A minibinder against a tyrosine phosphatase domain protein from Methylovulum psychrotolerans

The target is a protein from the bacterium Methylovulum psychrotolerans that contains a tyrosine-specific protein phosphatase domain. Its site is a largely hydrophobic loop and neighboring helices, bordered by an aspartate and several arginines. All structures and outcomes described here were computed, and none came from an assay.

Target sequence, possibly one domain of the protein: MQAYPLLISGLPNSDTLQVWQKNGIRCLLNVSGIDIFELYPDYNLAAFTVAQFTFADIFTLAPPVEATALADSDLGSLYVQLTDSHQRQALLAAVQCLQAQLQNRIPTSVFCHRGQGRSPLVAAAAYQHFYQETGQQAIARILAQHRPAVFTRLSLSALHWCASQLPT

Starting binder, 64 residues: MSMFEKIIIYLAEEYKIPDDELKEMLKEYKEAIKKSDEFRLSFVDGKGKERILRIKGNEARLLT

Modelled complex:
């Protein structure tokens, strides 16, 4: 059985959790805002380390953009202008949690509700640091791994902001 | 100004919503949050397509 370093997903059902457990996933990083302990009362989630972070589901509202939009000069302030510090700190905490799992080679699934906005963003931010790559390279890696991912100007701005906040 | 008011203004730029329609959306938003934590705002984008934005608590989604 091959352990994955990172899976990116929408919200799992019980069958998905069973497959992840069998395949060696050890950490569930829930960024859906839905408490999975309440969602799956019959599943023994003690099999996993569970981390949960809540921030707004706003990253897929505008049309998708190419990763080359990361070069836009006004991009970096958009996320900060639209959000408060509580929202931003929750996103950053999720990214730091995932970075720790990657650095410790702990097989992890990061998931949000639809697997399109929040979980791909967190994964891209963690990949930038873990692989020492540009935001464009991280997005390309995500899209090759997880086709449902959607990146908008707002998600690119958040990605840029995360990079500015994380230690090198 | 609340986060979703800023989001609505941002979406008006991205979807090229006319200023008069944006003002109506913001007015409708301000009234709706007094009544419910879940509601819908409709608008017509710059290509003439009707869009429906659902806001539920701290989440937002385009239904169309």
């Amino acid at each position: 059985m091959q352990a994955y370093p990172l899976l990116i997903s929408g919200l799992p059902n019980s069958d998905t959790l069973q497959v992840w457990q069998k395949n060696g996933i050890r950490c569930l990083l829930n960024v859906s805002g839905i408490d999975i302990f309440e969602l799956y009362p019959d599943y023994n989630l003690a099999a996993f380390t569970v981390a949960q972070f809540t921030f707004a589901d706003i990253f897929t509202l505008a049309p998708p953009v190419e990763a080359t939009a990361l070069a836009d000069s006004d991009l970096g302030s958009l996320y900060v202008q639209l959000t408060d510090s509580h929202q931003r700190q929750a996103l950053l905490a999720a990214v730091q949690c995932l970075q720790a799992q990657l650095q410790n080679r702990i097989p992890t699934s990061v998931f949000c509700h639809r697997g399109q906005g929040r979980s791909p963003l967190v994964a891209a931010a963690a990949y930038q640091h873990f692989y020492q790559e540009t935001g464009q390279q991280a997005i390309a890696r995500i899209l090759a791994q997880h086709r449902p991912a959607v990146f908008t100007r707002l998600s690119l701005s958040a990605l840029h902001w995360c990079a500015s906040q994380l230690p090198t | 100004m609340s986060m979703f008011e800023k989001i609505i203004i941002y979406l008006a730029e991205e979807y090229k919503i006319p200023d008069d329609e944006l003002k109506e959306m913001l007015k409708e938003y301000k009234e709706a949050i007094k009544k419910s934590d879940e509601f819908r705002l409709s608008f017509v984008d710059g290509k003439g397509k009707e869009r429906i934005l659902r806001i539920k608590g701290n989440e937002a989604r385009l239904l169309t």

The binder's first helix began with M3, F4, K6, I7, Y10, L11, E14 and Y15 facing the target, chiefly its A56, I58, L61, A62, P63, L78 and L82. Binder residues 58 to 61, running from a loop into the third strand, lay by target A56, D57, L61 and R114. Each mutant was made from the running best and compared with it.

The first mutant, M3F+R40E+L41D, was predicted to bind worse than the start. At helix position 3, phenylalanine kept target A56 and traded Q87 for I58, while binder L11, N58 and E59 each lost a contact. Positions 40 and 41 made no steady target contact before or after, though two new acids in the first strand may have unsettled the fold.

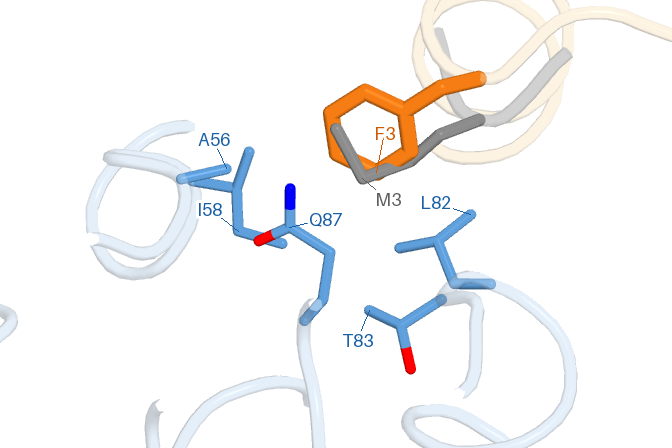
M3F beside target A56, I58, L82, T83 and Q87, with the old side chain gray, the new one orange and target residues blue. In every panel, a dashed line is a polar contact in that particular model; the description keeps to bonds found in a majority of the models.

M3F+Y10F+T64G scored far below the start. The complex could not be modelled reliably, so the new contacts were unknown. Binder Y10, which had rested against target A62, L78 and L82, lost its hydroxyl, and the terminal T64 had made no steady contact. No single change could be blamed.

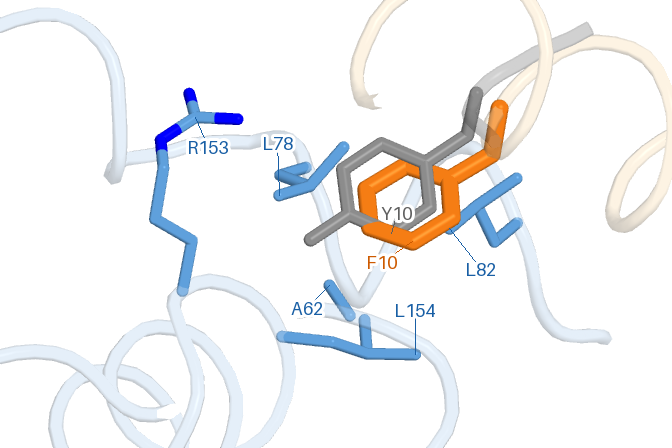
Y10F with target A62, L78, L82, R153 and L154.

M3F+Y10F+L11V brought a large predicted loss. Binder F10 kept the tyrosine's partners and added target L154, but F3 held only A56. One turn of helix residue 11 had covered target L61 and A62 as leucine, whereas valine only grazed L61. Binder Y15 also lost its hydrogen bond to the target L61 backbone. Valine may have been too short to seat the helix against this loop.

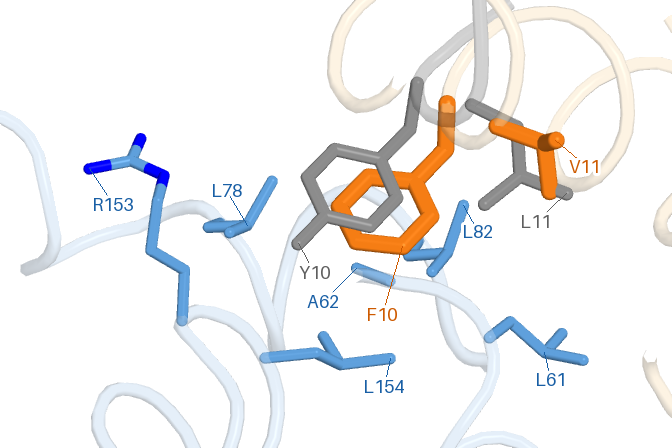
Y10F and L11V near target L61, A62, L78, L82 and L154.

K6Q+L11F+L53Y+E59M was predicted to weaken binding sharply. No dependable placement emerged. The changes replaced binder K6, which had hydrogen bonded to the target Q81 backbone, and E59, which lay against target D57. They also put rings at binder positions 11 and 53, both beside target L61, where crowding was possible but unproven.

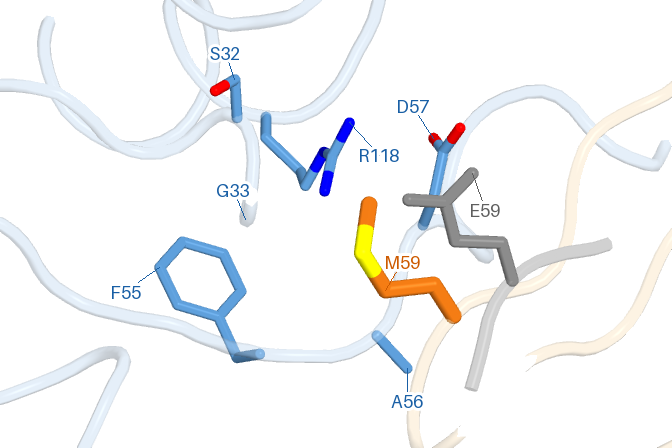
E59M among target S32, G33, F55, A56, D57 and R118.

F4L+K6F+Y10D+N58K also fell far below the start in predicted binding. Its position on the target was uncertain. The original binder residues had met target I58, Q81, L82, A62, L78 and A56. Y10D was a plausible culprit, since it put a short, charged side chain where a ring had covered hydrophobic surface.

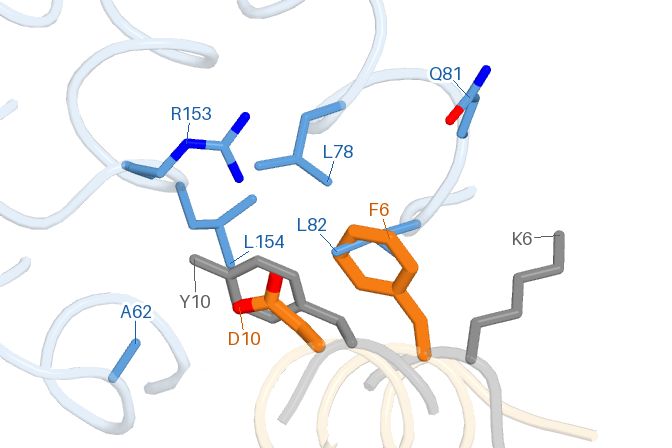
Y10D and K6F laid onto the starting pose, with target A62, L78, Q81, L82 and L154.

M3I+E13K+T64S was predicted to diminish binding. Binder I3 kept target Q87 and exchanged A56 for I58, while positions 13 and 64 still made no steady contact. Binder E59 gained a hydrogen bond to target H113 and a salt bridge with R118, but I7 lost target L82, and Y10 and L11 lost A62. The new polar contacts apparently did not repay the looser helix.

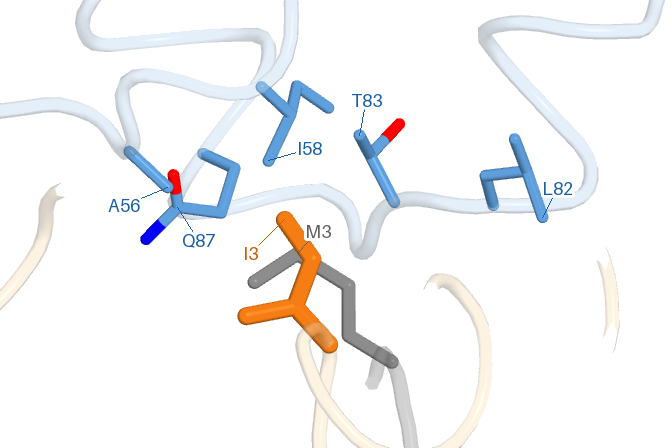
M3I with target A56, I58, L82, T83 and Q87.

L53I+N58H+E59D gave a predicted gain and became the running best. In the binder's second strand, I53 settled against target L61, which leucine had only brushed. Binder H58 touched target A56 and D57 lightly, D59 remained near the like charge of D57, and A60 lost its backbone hydrogen bond to that residue. Meanwhile binder M3 reached target T83, and Y10 gained a hydrogen bond to the L154 backbone. Closer hydrophobic contact and that bond may explain the gain, though no change was tested alone.

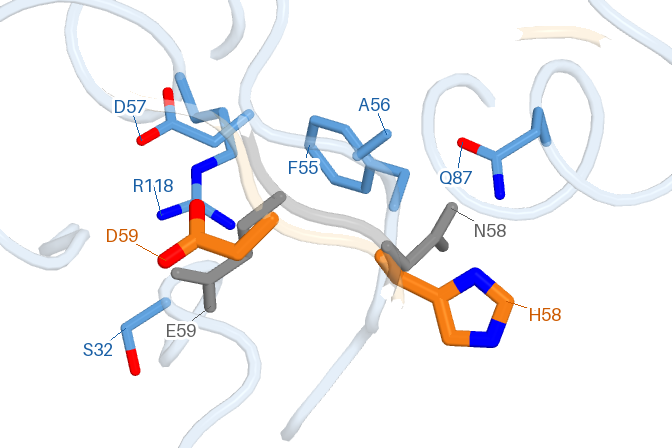
E59D and N58H near target S32, F55, A56, D57, Q87 and R118.

M3I+Y15F+H58N+D59E scored far below the new running best. Without a hydroxyl, binder residue 15 lost its hydrogen bond to the target L61 backbone and touched only P63. Binder I3 gave up target T83 for A56 and I58, N58 made only glancing contacts, and E59 stayed near D57. Binder K6 and Y10 lost their hydrogen bonds too, suggesting that Y15 had helped position the whole helix.

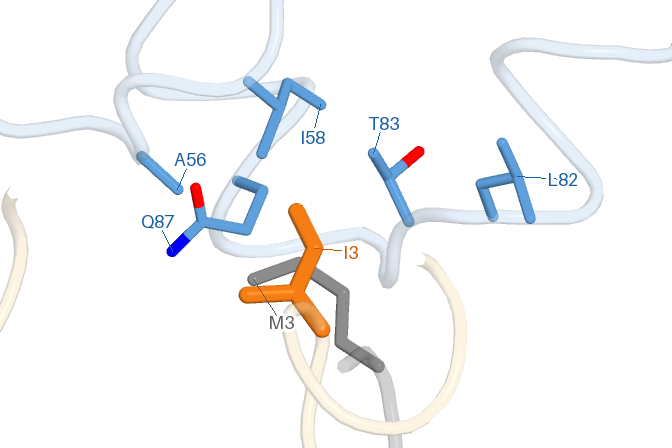
M3I beside target A56, I58, L82, T83 and Q87.

K6S+I7L+Y10H was predicted to bind much worse. Binder S6 kept target L82 but lost the bond to Q81, and L7 left I58 and L82 for L61. The smaller, more polar H10 held target L78 and L82 but neither A62 nor L154. Binder F4 also came away from target I58. The middle of the helix seemed to fit less well, despite a new hydrogen bond from binder R61 to target H113.

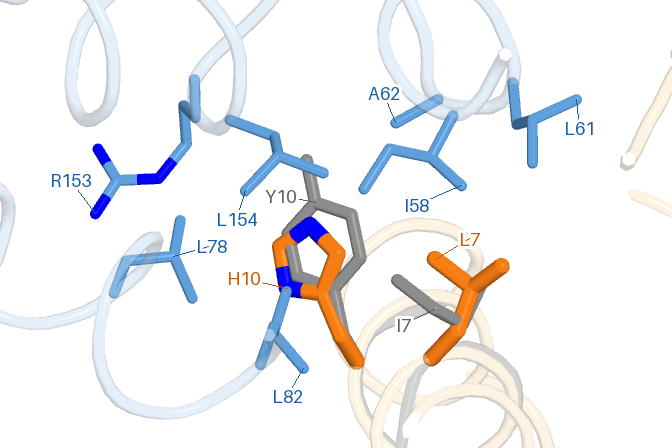
Y10H and I7L with target I58, L61, A62, L78, L82 and L154.

For L11I+Y15R+I33A+D59E, the predicted loss was large. Binder I11 kept target L61 but, like valine earlier, missed A62. Binder R15 preserved the hydrogen bond to the target L61 backbone, so that bond alone did not secure the outcome. Binder E59 skimmed target S32, G33 and T54, while F4 and A60 lost hydrophobic contacts. I33A, in the second helix and off the interface, may have cost internal support.

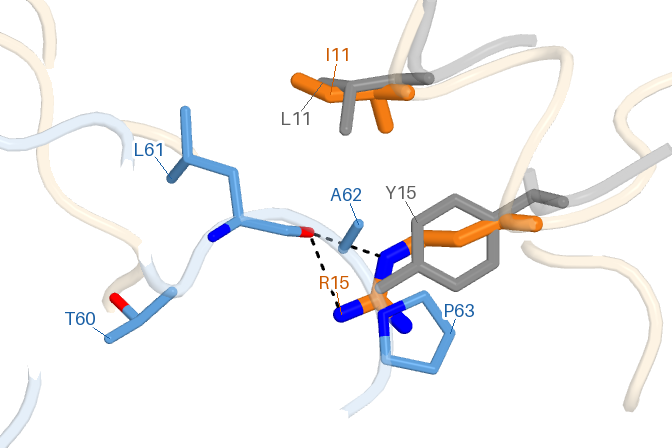
Y15R and L11I against target T60, L61, A62 and P63.

M3L+K6I+D59H+R61Q was predicted to diminish binding greatly. Binder L3 lost target T83 and Q87 and only grazed A56 and L82, while I6 could not bond to Q81. Binder H59 and Q61 removed like-charge pairings with target D57 and R114, and H58 gained a backbone bond to D57. However, binder Y10 lost its bond to target L154 and I53 left L61, losses that seemingly outweighed any relief of repulsion.

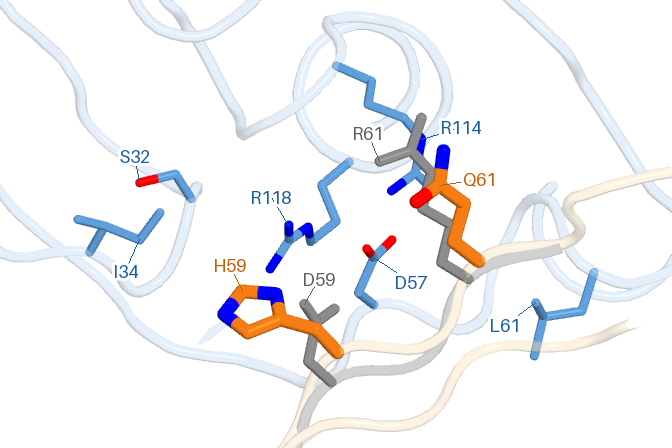
D59H and R61Q with target S32, I34, D57, L61, R114 and R118.

E14D+Y15V+H58R+D59Y scored well below the running best, a large drop. The prediction gave no trustworthy arrangement. At the helix's end, binder E14 had formed a salt bridge with target R153, and Y15 had covered L61, A62 and P63. Shortening both while enlarging the two residues beside target D57 could have disturbed either edge of the interface.

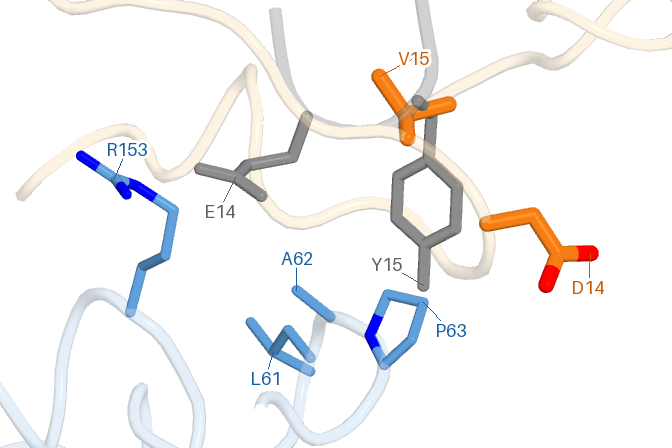
Y15V and E14D near target L61, A62, P63 and R153.

F4V+E14Q+Y15D+R61Y was predicted to weaken binding severely. None of the three new helix residues held a steady contact, which cost the binder F4's hold on target I58, E14's salt bridge with R153 and Y15's cover of L61 to P63. Binder Y61 moved from target R114 to D57, and K6 and Y10 lost their hydrogen bonds. The helix had probably lost its anchors at both ends.

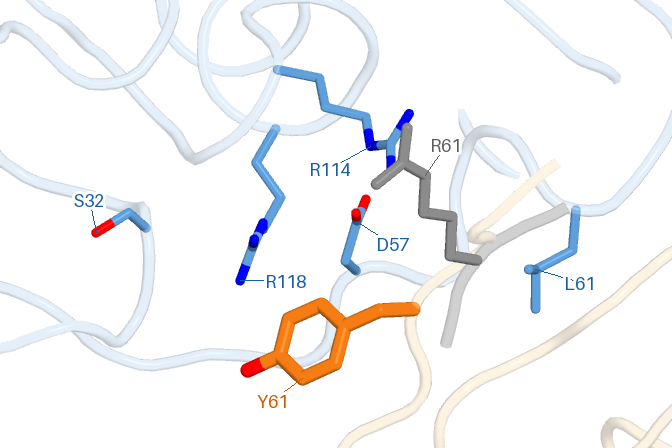
R61Y with target S32, D57, L61, R114 and R118.

M3F+F4W+H58N+D59Q was predicted to boost binding and became the running best. Binder F3 kept methionine's contacts with target T83 and Q87 and extended to A56, I58 and L82, while W4 stayed against I58. Binder N58 made a backbone hydrogen bond with target D57, and neutral Q59 exchanged the like-charge pairing for a hydrogen bond to the S32 backbone. Binder K6 lost its bond to target Q81, which thus seemed dispensable. Since M3F had also appeared in losing mutants, the broad fit of its ring probably depended on the surrounding residues.

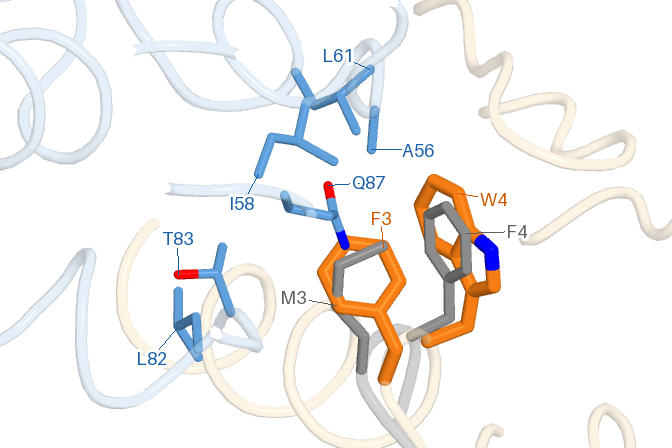
M3F and F4W with target A56, I58, L61, L82, T83 and Q87.

Y10F+E38P+I53L produced a predicted loss against that design. Binder F10 retained the ring's hydrophobic contacts but lost the hydrogen bond to the target L154 backbone. Binder L53 still met target L61, and N58 gained A56. The missing hydroxyl was the clearest interface cost, although P38, away from the target, could have strained the binder's first strand.

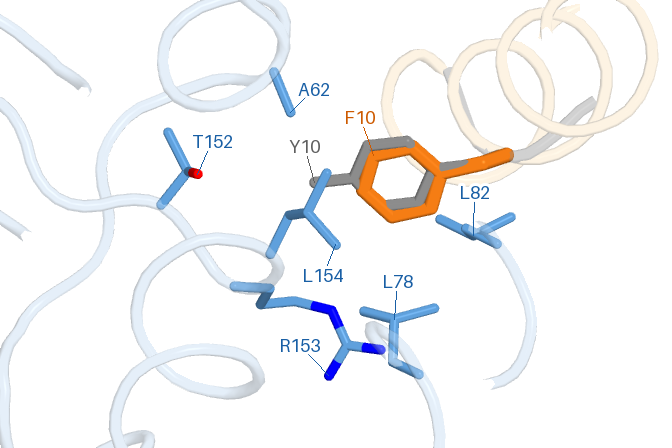
Y10F near target A62, L78, L82, T152, R153 and L154.

E14D+I53Y+A60Y+R61E was predicted to bind far worse. Binder D14 kept the salt bridge with target R153, and Y53 added a hydrogen bond to the L61 backbone. Binder Y60 spread from target L61 to D57, T60 and R114, hydrogen bonding with the last two, while E61 only brushed R114. Binder F3 lost target L82 and Q87, perhaps because the bulkier strands tilted the binder, but the contacts did not fully explain so large a drop.

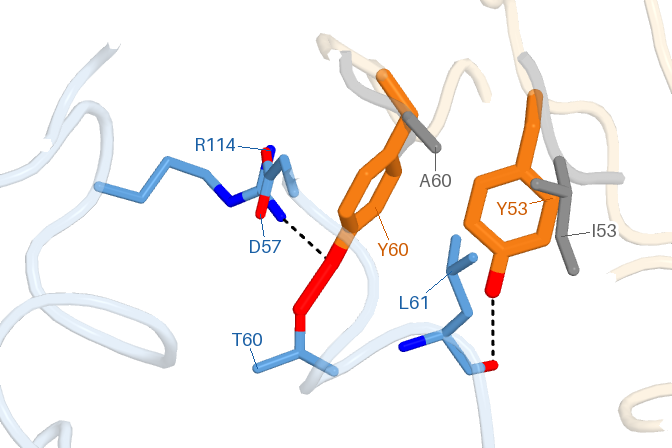
A60Y and I53Y with target D57, T60, L61 and R114.

K6P+L11K+Q59H+A60D scored far below the running best. No reliable complex was obtained. Proline at binder position 6, formerly against target L82, probably disrupted the helix. Binder K11 and D60 put charges where nonpolar side chains had met target L61, and H59 replaced the glutamine bonded to target S32.

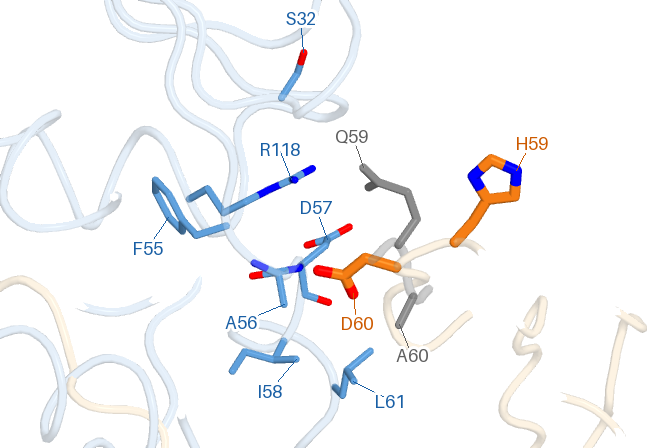
Q59H and A60D laid onto the running best's pose, with target S32, A56, D57, I58, L61 and R118.

The best design overall came from M3F+F4W+H58N+D59Q and differed from the start by M3F+F4W+L53I+E59Q. It was predicted to bind better than the start, and its interface was modelled with confidence.

Final binder: MSFWEKIIIYLAEEYKIPDDELKEMLKEYKEAIKKSDEFRLSFVDGKGKERIIRIKGNQARLLT

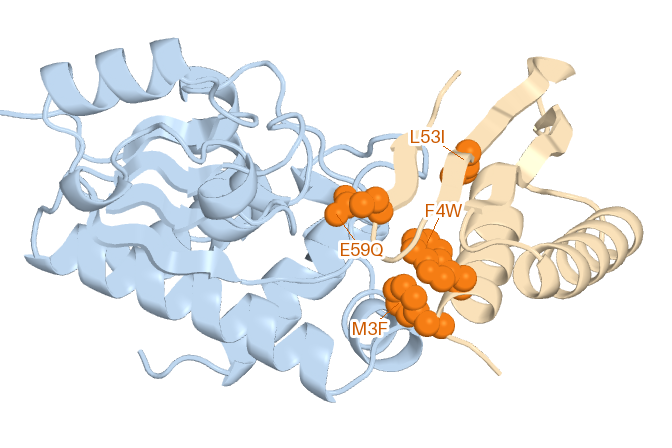
The final complex, with the target pale blue, the binder pale orange and side chains that differ from the start as orange spheres.

The predictions favored a binder whose first helix covered the target's hydrophobic surface from end to end, although every mutant combined changes, so single-position preferences remain inferences. The best arrangement had aromatic residues at binder positions 3 and 4 by target I58, isoleucine at 7 between I58 and L82, and leucine at 11 over L61 and A62. Tyrosines at binder positions 10 and 15 paired ring contacts with hydrogen bonds to the target L154 and L61 backbones, and an acid at 14 met target R153. On the binder's strand side, the predictions favored isoleucine at 53 and alanine at 60 against target L61, asparagine at 58, and neutral glutamine at 59 beside target D57 and S32.

The predictions argued against shortening the helix's anchoring side chains, replacing either tyrosine, placing charges against target L61 or L78, and putting proline in the helix or strands. Extra polar contacts or bulk on the strand side brought no predicted gain when the helix lost its hold.